# Fitting a minibinder to a bacterial TIGR04076 family protein

A phenylalanine juts from a helix on our target, a bacterial TIGR04076 family protein. Two tryptophans and two methionines lie nearby, making a largely hydrophobic patch that an 86-residue minibinder covers with its beta sheet. All structures and binding effects described here are predictions, and none has been measured.

Target: MANYKIKCEAVDIRGESGTCPGSAKCRKGEIYILAARTPEPGGMCGRAFAAVHPMAFAMRWSEKMEWEKAEHVDVICPDGFVTYRLSRIKE

Starting binder: GMLESEVKRILRKLSKRFGFYFQPVREGNVVFIVILLKSSNVDLRKLKRKLRYYFKRIAKKYGVNVMVYIFDKNGGLIEELKFYKN

A model of the two together, with the target as the first chain:
Amino acid sequence: MANYKIKCEAVDIRGESGTCPGSAKCRKGEIYILAARTPEPGGMCGRAFAAVHPMAFAMRWSEKMEWEKAEHVDVICPDGFVTYRLSRIKE
Amino acid sequence: GMLESEVKRILRKLSKRFGFYFQPVREGNVVFIVILLKSSNVDLRKLKRKLRYYFKRIAKKYGVNVMVYIFDKNGGLIEELKFYKN
Repeated sequence: MANYKIKCEAVDIRGESGTCPGSAKCRKGEIYILAARTPEPGGMCGRAFAAVHPMAFAMRWSEKMEWEKAEHVDVICPDGFVTYRLSRIKE
Repeated sequence: GMLESEVKRILRKLSKRFGFYFQPVREGNVVFIVILLKSSNVDLRKLKRKLRYYFKRIAKKYGVNVMVYIFDKNGGLIEELKFYKN
């Protein structure tokens, strides 16, 4: 039975600065681990987490989803700036 | 189980009509359903009406909470529907 931790990486940020203009100031390359608890340390942007969590939850409890590309899924933050890439951490 | 089979049957039928990918998962008494729309042309209002009809009934029938999350084709979360057993 599947029960994965999910690697969540900020792989693209739209705009010239490479930093999200929102108050969380997400930068390209930030990595978060999504499991039963919210990410640590420092925490993920709360608005982004709300959008990413449902996809991550589905990935945690499945071996594969039909729309995965190279074993990852991309989710865009609610404001449209950051693309988060989700993949299962397989040990 | 009968719950998982019925959920998948409903989703397969709706997915053929409206054009989406789906992944139901379950943890305890919570069913999470992720839907990814295949195009921007999906009649979202009608899809939501059908999801409410079926998953209100599922929540009561099986005593579970059902959460449905709809992502557009680009991976943006656009809708959240919640159905509680009570």

That phenylalanine is the target's F57. Each variant mutates the binder and is compared with the working design, the best one so far.

## 1. F32I+L77M

Problem: How does the binder respond to F32I in its second strand plus L77M in a loop?

Solution: The pair is predicted to destabilize the complex severely. Originally, F32 lies against the target's F57 and L77 against its A51. Isoleucine branches close to the backbone and methionine is more flexible than leucine, so either could spoil a fit, but the variant has no reliable pose to inspect.

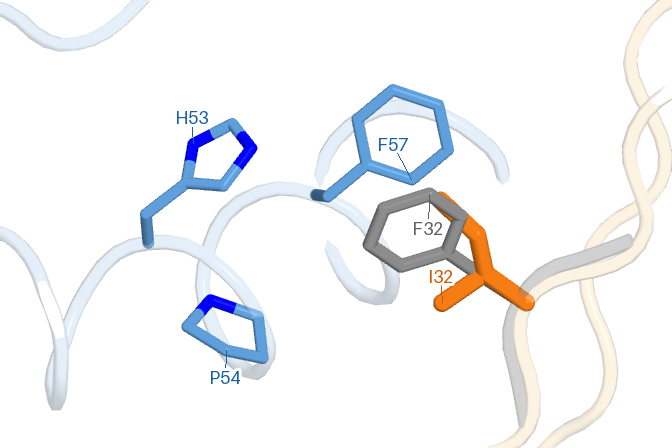
F32I near target H53, P54 and F57, overlaid on the earlier pose, with the old side chain gray, the new one orange and target residues blue. Here and below, any dashes link polar atoms that lie close in one sampled model; some don't hold up in repeat predictions, and the text doesn't count them.

## 2. Y21I+L36H

Problem: What do Y21I and L36H, on neighboring strands, do together?

Solution: Predicted affinity falls sharply. Both original residues touch the target's W67, and Y21 also meets its E66. The new pose is uncertain, but trading a ring for isoleucine and leucine for polar histidine may leave the tryptophan poorly covered.

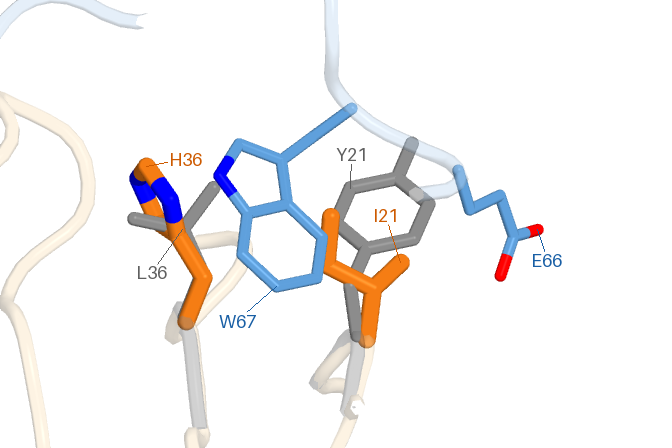
Y21I+L36H beside target E66 and W67, overlaid on the earlier pose.

## 3. Q23M+L77Y

Problem: What follows from Q23M in the first strand with L77Y in the loop?

Solution: This variant is predicted to bind much more weakly, with no dependable pose. Q23 normally nestles among the target's S62, M65 and W67. Methionine removes its polar amide, while tyrosine adds bulk beside the target's A51, and either could be responsible.

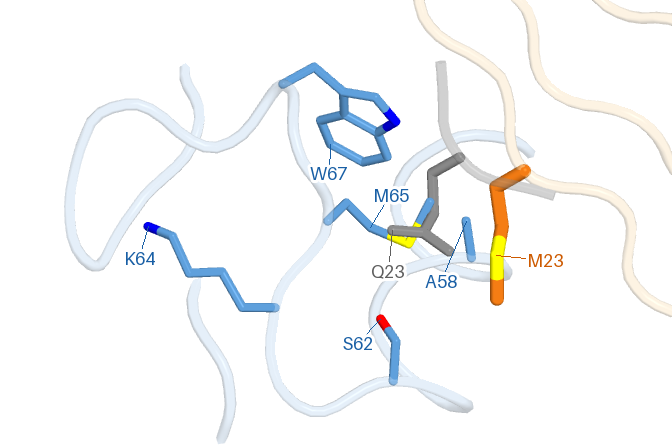
Q23M with target S62, M65 and W67.

## 4. Y21A+V34A

Problem: What happens when Y21A+V34A shortens two strand side chains?

Solution: Predicted binding weakens greatly, and the binder cannot be placed with confidence. V34 sits centrally, against the target's M55, A58 and W67, while Y21 covers E66 and W67. Two methyl groups probably bury too little of this surface.

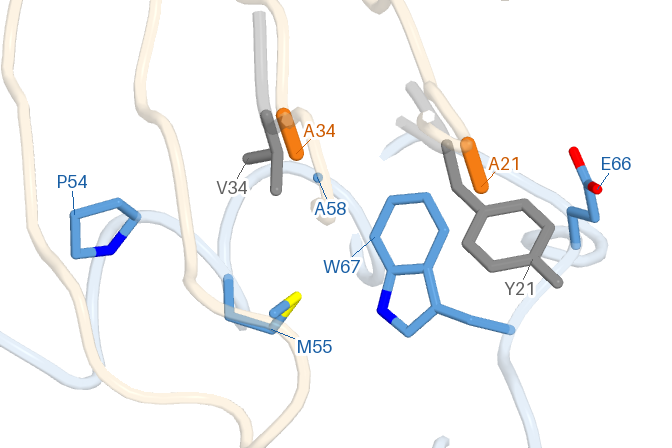
Y21A+V34A among target M55, A58, E66 and W67.

## 5. F71Y

Problem: What does one added hydroxyl, F71Y, do in the third strand?

Solution: It is predicted to destabilize the complex substantially. F71 rests against the target's P54, M55 and V75, all nonpolar. Burying a hydroxyl there may be costly, though the tyrosine's placement is unresolved.

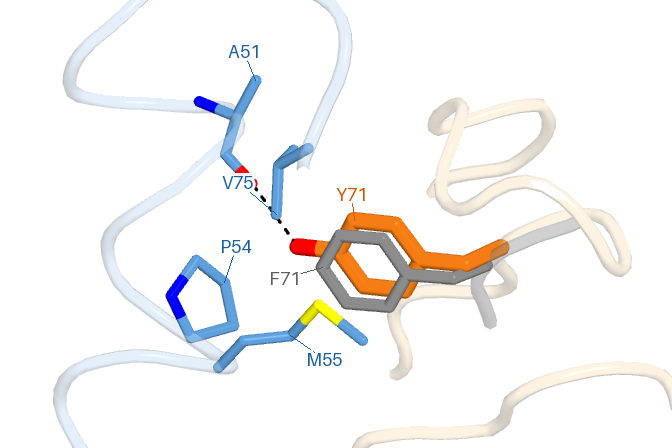
F71Y near target P54, M55 and V75.

## 6. F32L

Problem: How does F32L compare with the original ring?

Solution: Predicted affinity rises. Leucine touches the target's F57 just as phenylalanine does, so the gain involves no new partner. A smaller hydrophobic side chain may simply settle more easily against that ring. F32L enters the working design.

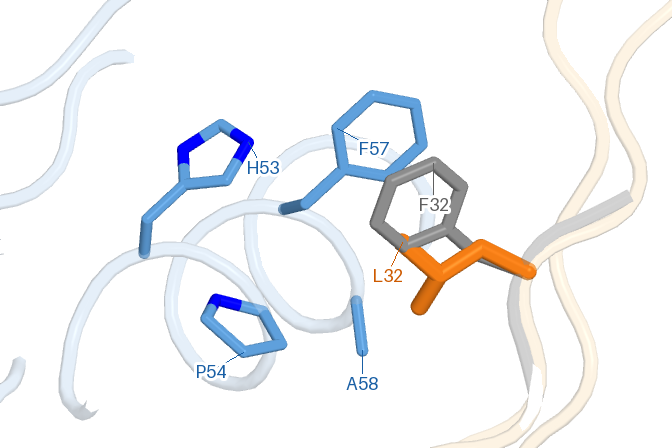
F32L beside target P54, F57 and A58.

## 7. R26M+L32F

Problem: What if R26M accompanies L32F, which restores the ring?

Solution: The variant is predicted to bind far more weakly. R26 only grazes the target's W61, and methionine makes no lasting contact. F32 keeps the target's F57 and adds its P54, which binder F71 now touches too. However, binder Q23 loses the target's S62 and binder E27 loses F57. The ring may shift the sheet, although R26M could also contribute.

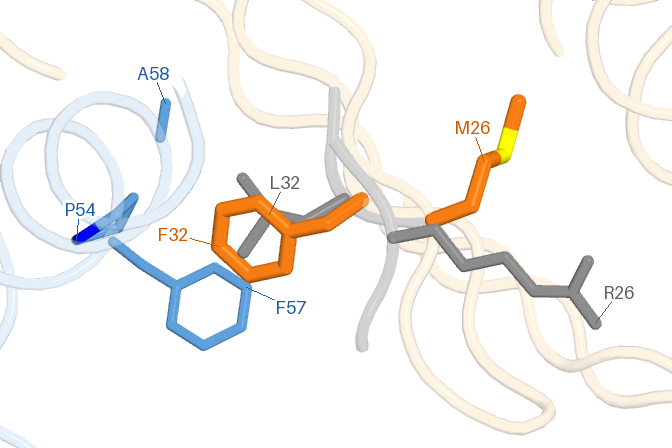
R26M+L32F with target P54, F57 and A58.

## 8. L36E

Problem: What is the effect of placing a charge in the second strand with L36E?

Solution: Predicted affinity drops steeply, and no convincing pose emerges. Leucine covers part of the target's W67. A carboxylate there would probably give up water without finding a positive partner.

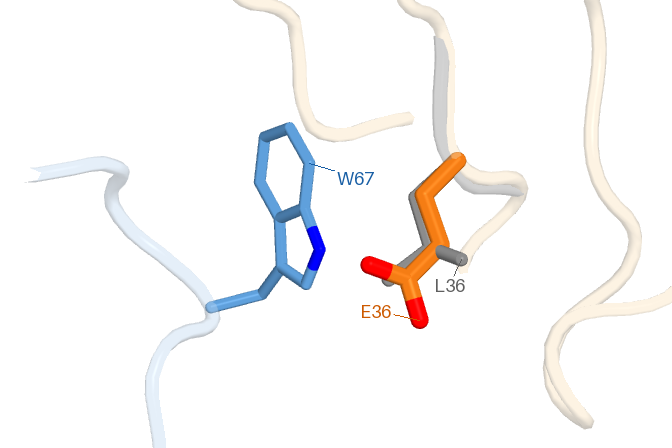
L36E beside target W67, overlaid on the earlier pose.

## 9. V25Y+F71Y

Problem: How do two tyrosines, V25Y+F71Y, fare?

Solution: They are predicted to destabilize the complex heavily, leaving its geometry in doubt. In the working design, V25 fits among the target's F57, A58 and W61, and F71 meets its M55 and V75. A ring may overfill the valine's space, but F71Y has already carried a predicted cost alone.

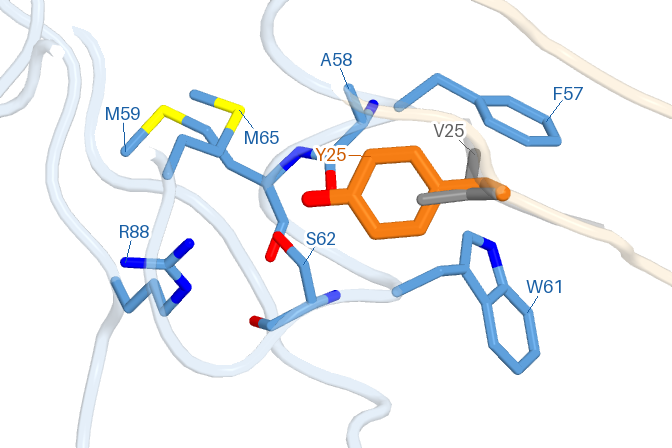
V25Y near target F57, A58 and W61, overlaid on the earlier pose.

## 10. S5R+L36M

Problem: What comes of S5R in the first helix together with L36M?

Solution: The pair is predicted to stabilize the complex. Position 5 has no persistent target contact before or after, while M36 takes over leucine's contact with the target's W67. Flexible, sulfur-containing methionine often suits aromatic faces, but arginine could also help the binder's helix, so the credit cannot be divided. Both mutations are carried forward.

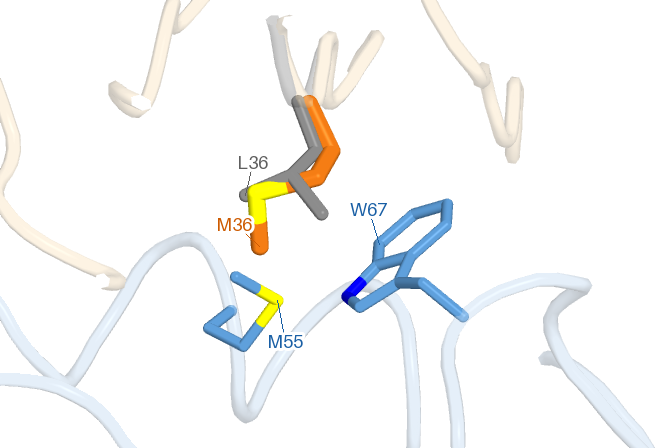
L36M with target M55 and W67.

## 11. V34T+F71Y

Problem: What happens when V34T+F71Y brings two hydroxyls to the interface?

Solution: Much weaker binding is predicted, without a trustworthy pose. Threonine keeps valine's shape but puts a polar group where V34 meets the target's M55, A58 and W67. That may be unfavorable, though its effect is entangled with the tyrosine's near the target's V75.

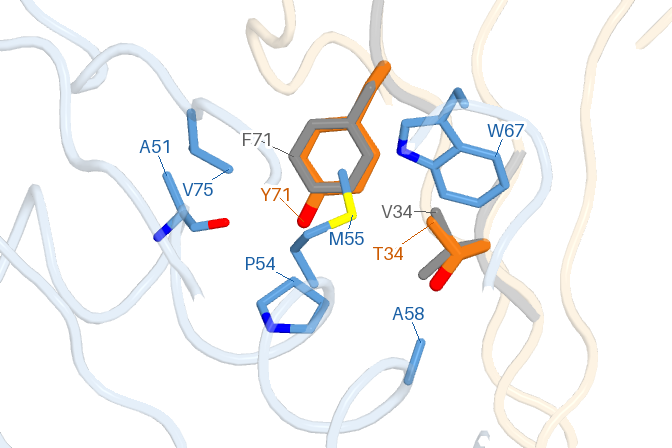
V34T+F71Y among target M55, A58, W67 and V75, overlaid on the earlier pose.

## 12. E27I+L77W

Problem: How does the extra hydrophobic surface of E27I+L77W affect binding?

Solution: Predicted affinity falls a long way. I27 retains glutamate's contacts with the target's F57 and W61, and W77 still touches its A51. Elsewhere, binder Q23 loses the target's S62 and binder V25 loses F57, suggesting that one or both mutations nudge the sheet out of place.

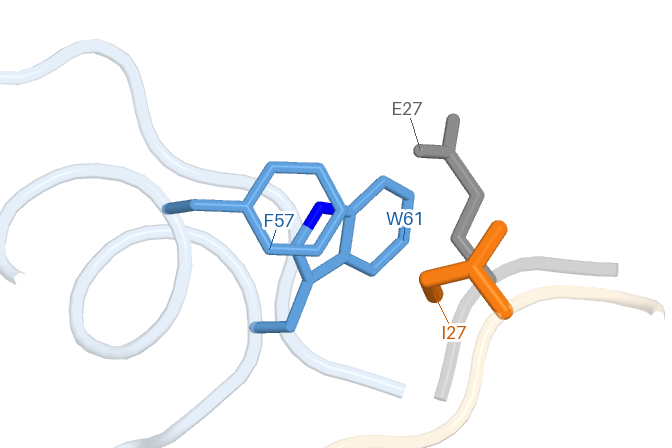
E27I beside target F57 and W61.

## 13. L32I+F71L

Problem: What do the hydrophobic swaps L32I+F71L achieve?

Solution: They are predicted to destabilize the complex markedly, and the pose becomes uncertain. Isoleucine moves the branch point of the side chain facing the target's F57, while leucine offers its M55 and V75 less surface than F71 does. Shape apparently matters at one or both sites.

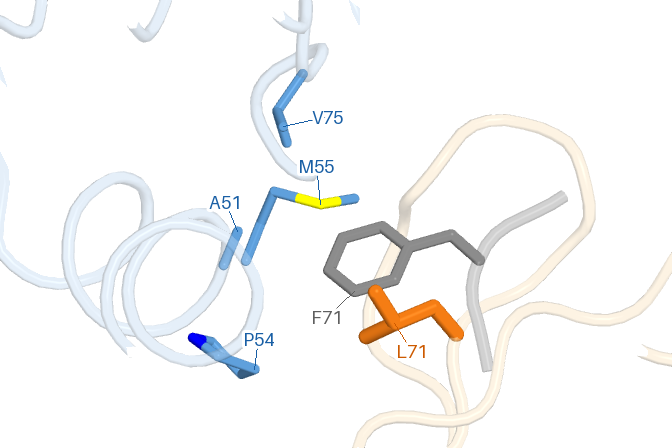
F71L near target P54, M55 and V75.

## 14. F71Y

Problem: How does F71Y behave alone, now that the binder carries R5, L32 and M36?

Solution: It is predicted to bind more weakly, though the loss is milder than in variant 5. This time tyrosine has a defined position, keeping the contacts with the target's M55 and V75 and hydrogen bonding to the backbone of its A51 and M55. Those bonds may not repay the cost of stripping water from the hydroxyl.

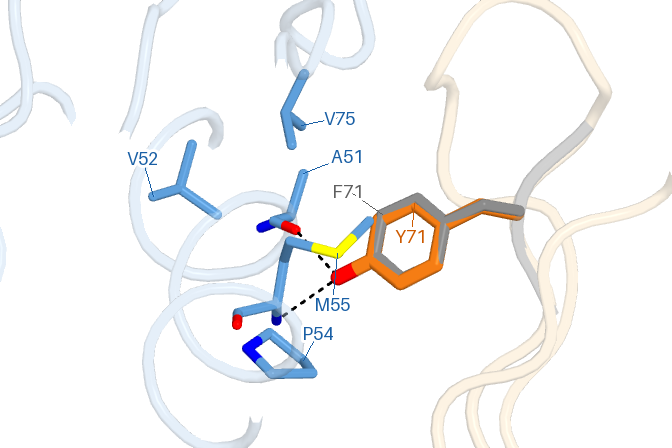
F71Y among target A51, M55 and V75.

## 15. E27V

Problem: What does E27V do by itself in the first strand?

Solution: Predicted affinity falls. Valine touches the target's F57 and W61 just as glutamate does, so contacts alone do not explain the loss. Glutamate may suit this edge better because it can lay its carbon chain against the rings while its charge stays in water.

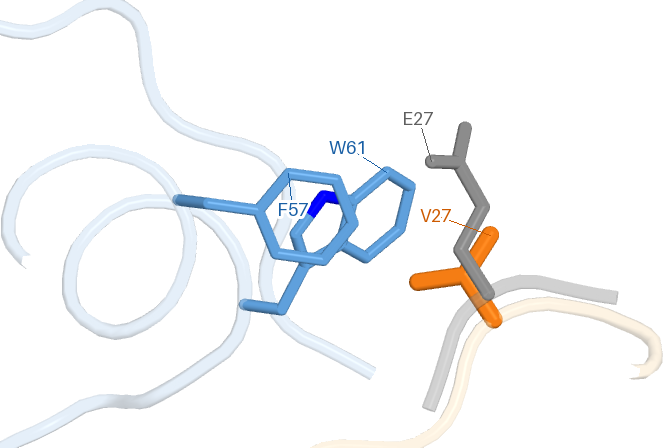
E27V beside target F57 and W61.

## 16. G1S+V30L

Problem: What results from G1S at the N-terminus with V30L in the second strand?

Solution: The variant is predicted to bind more tightly. Neither original residue holds a steady contact with the target, and S1 makes none either, but the longer L30 reaches the target's F57. That added packing is a plausible cause, although V30L is not tested alone. Both join the working design.

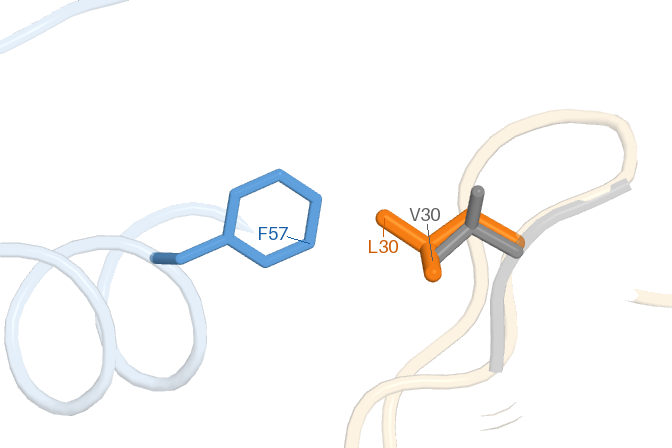
V30L with target F57.

## 17. E27W+L32Q

Problem: How does the interface respond to E27W+L32Q?

Solution: A large loss of affinity is predicted, with no reliable pose. E27 and L32 both border the target's F57, and E27 also meets its W61. Tryptophan may crowd those rings, while glutamine puts a polar amide into a hydrophobic contact.

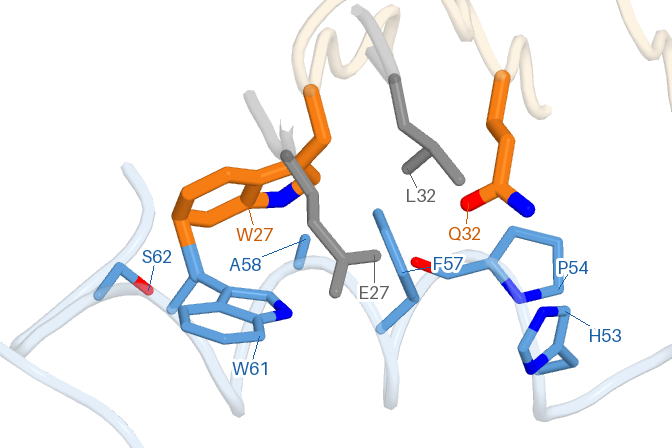
E27W+L32Q near target F57 and W61.

## What this target wants

The best design is variant 16, which carries G1S+S5R+V30L+F32L+L36M. It has a confidently modelled interface and is predicted to bind much more tightly than the starting binder.

Final binder: SMLEREVKRILRKLSKRFGFYFQPVREGNLVLIVIMLKSSNVDLRKLKRKLRYYFKRIAKKYGVNVMVYIFDKNGGLIEELKFYKN

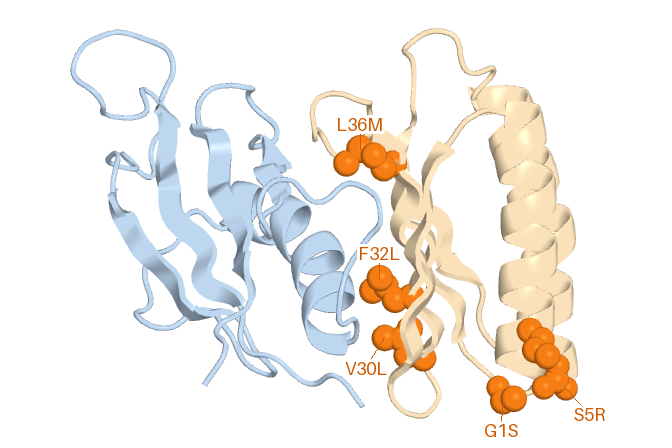
The final complex, with the target pale blue, the binder pale orange and side chains that differ from the start as orange spheres.

The predictions favor surrounding the target's F57 with modest aliphatic side chains, namely binder V25, L30 and L32, with E27 alongside. Leucine over phenylalanine at 32 is the one gain traced to a single mutation, and glutamate is preferred to valine at 27.

Around the target's W67, they favor binder Y21, Q23, a compact nonpolar V34 and an uncharged M36. At the other side of the patch, F71 suits the target's P54, M55 and V75, and L77 meets its A51. Binder Y69 against the target's P54, and the backbone hydrogen bond from binder G75 to the target's I76, appear in both the first and final designs but are never varied.

The clearest things to avoid are glutamate at 36 and a hydroxyl on the ring at 71. Bulky aromatics at 25, 27 or 77, isoleucine or glutamine at 32, and alanine or threonine at 34 also look unfavorable, though they are tested only in pairs. Overall, the predictions favor closely fitting hydrophobic side chains, and extra bulk or hydrogen bonds do not by themselves bring tighter modelled binding.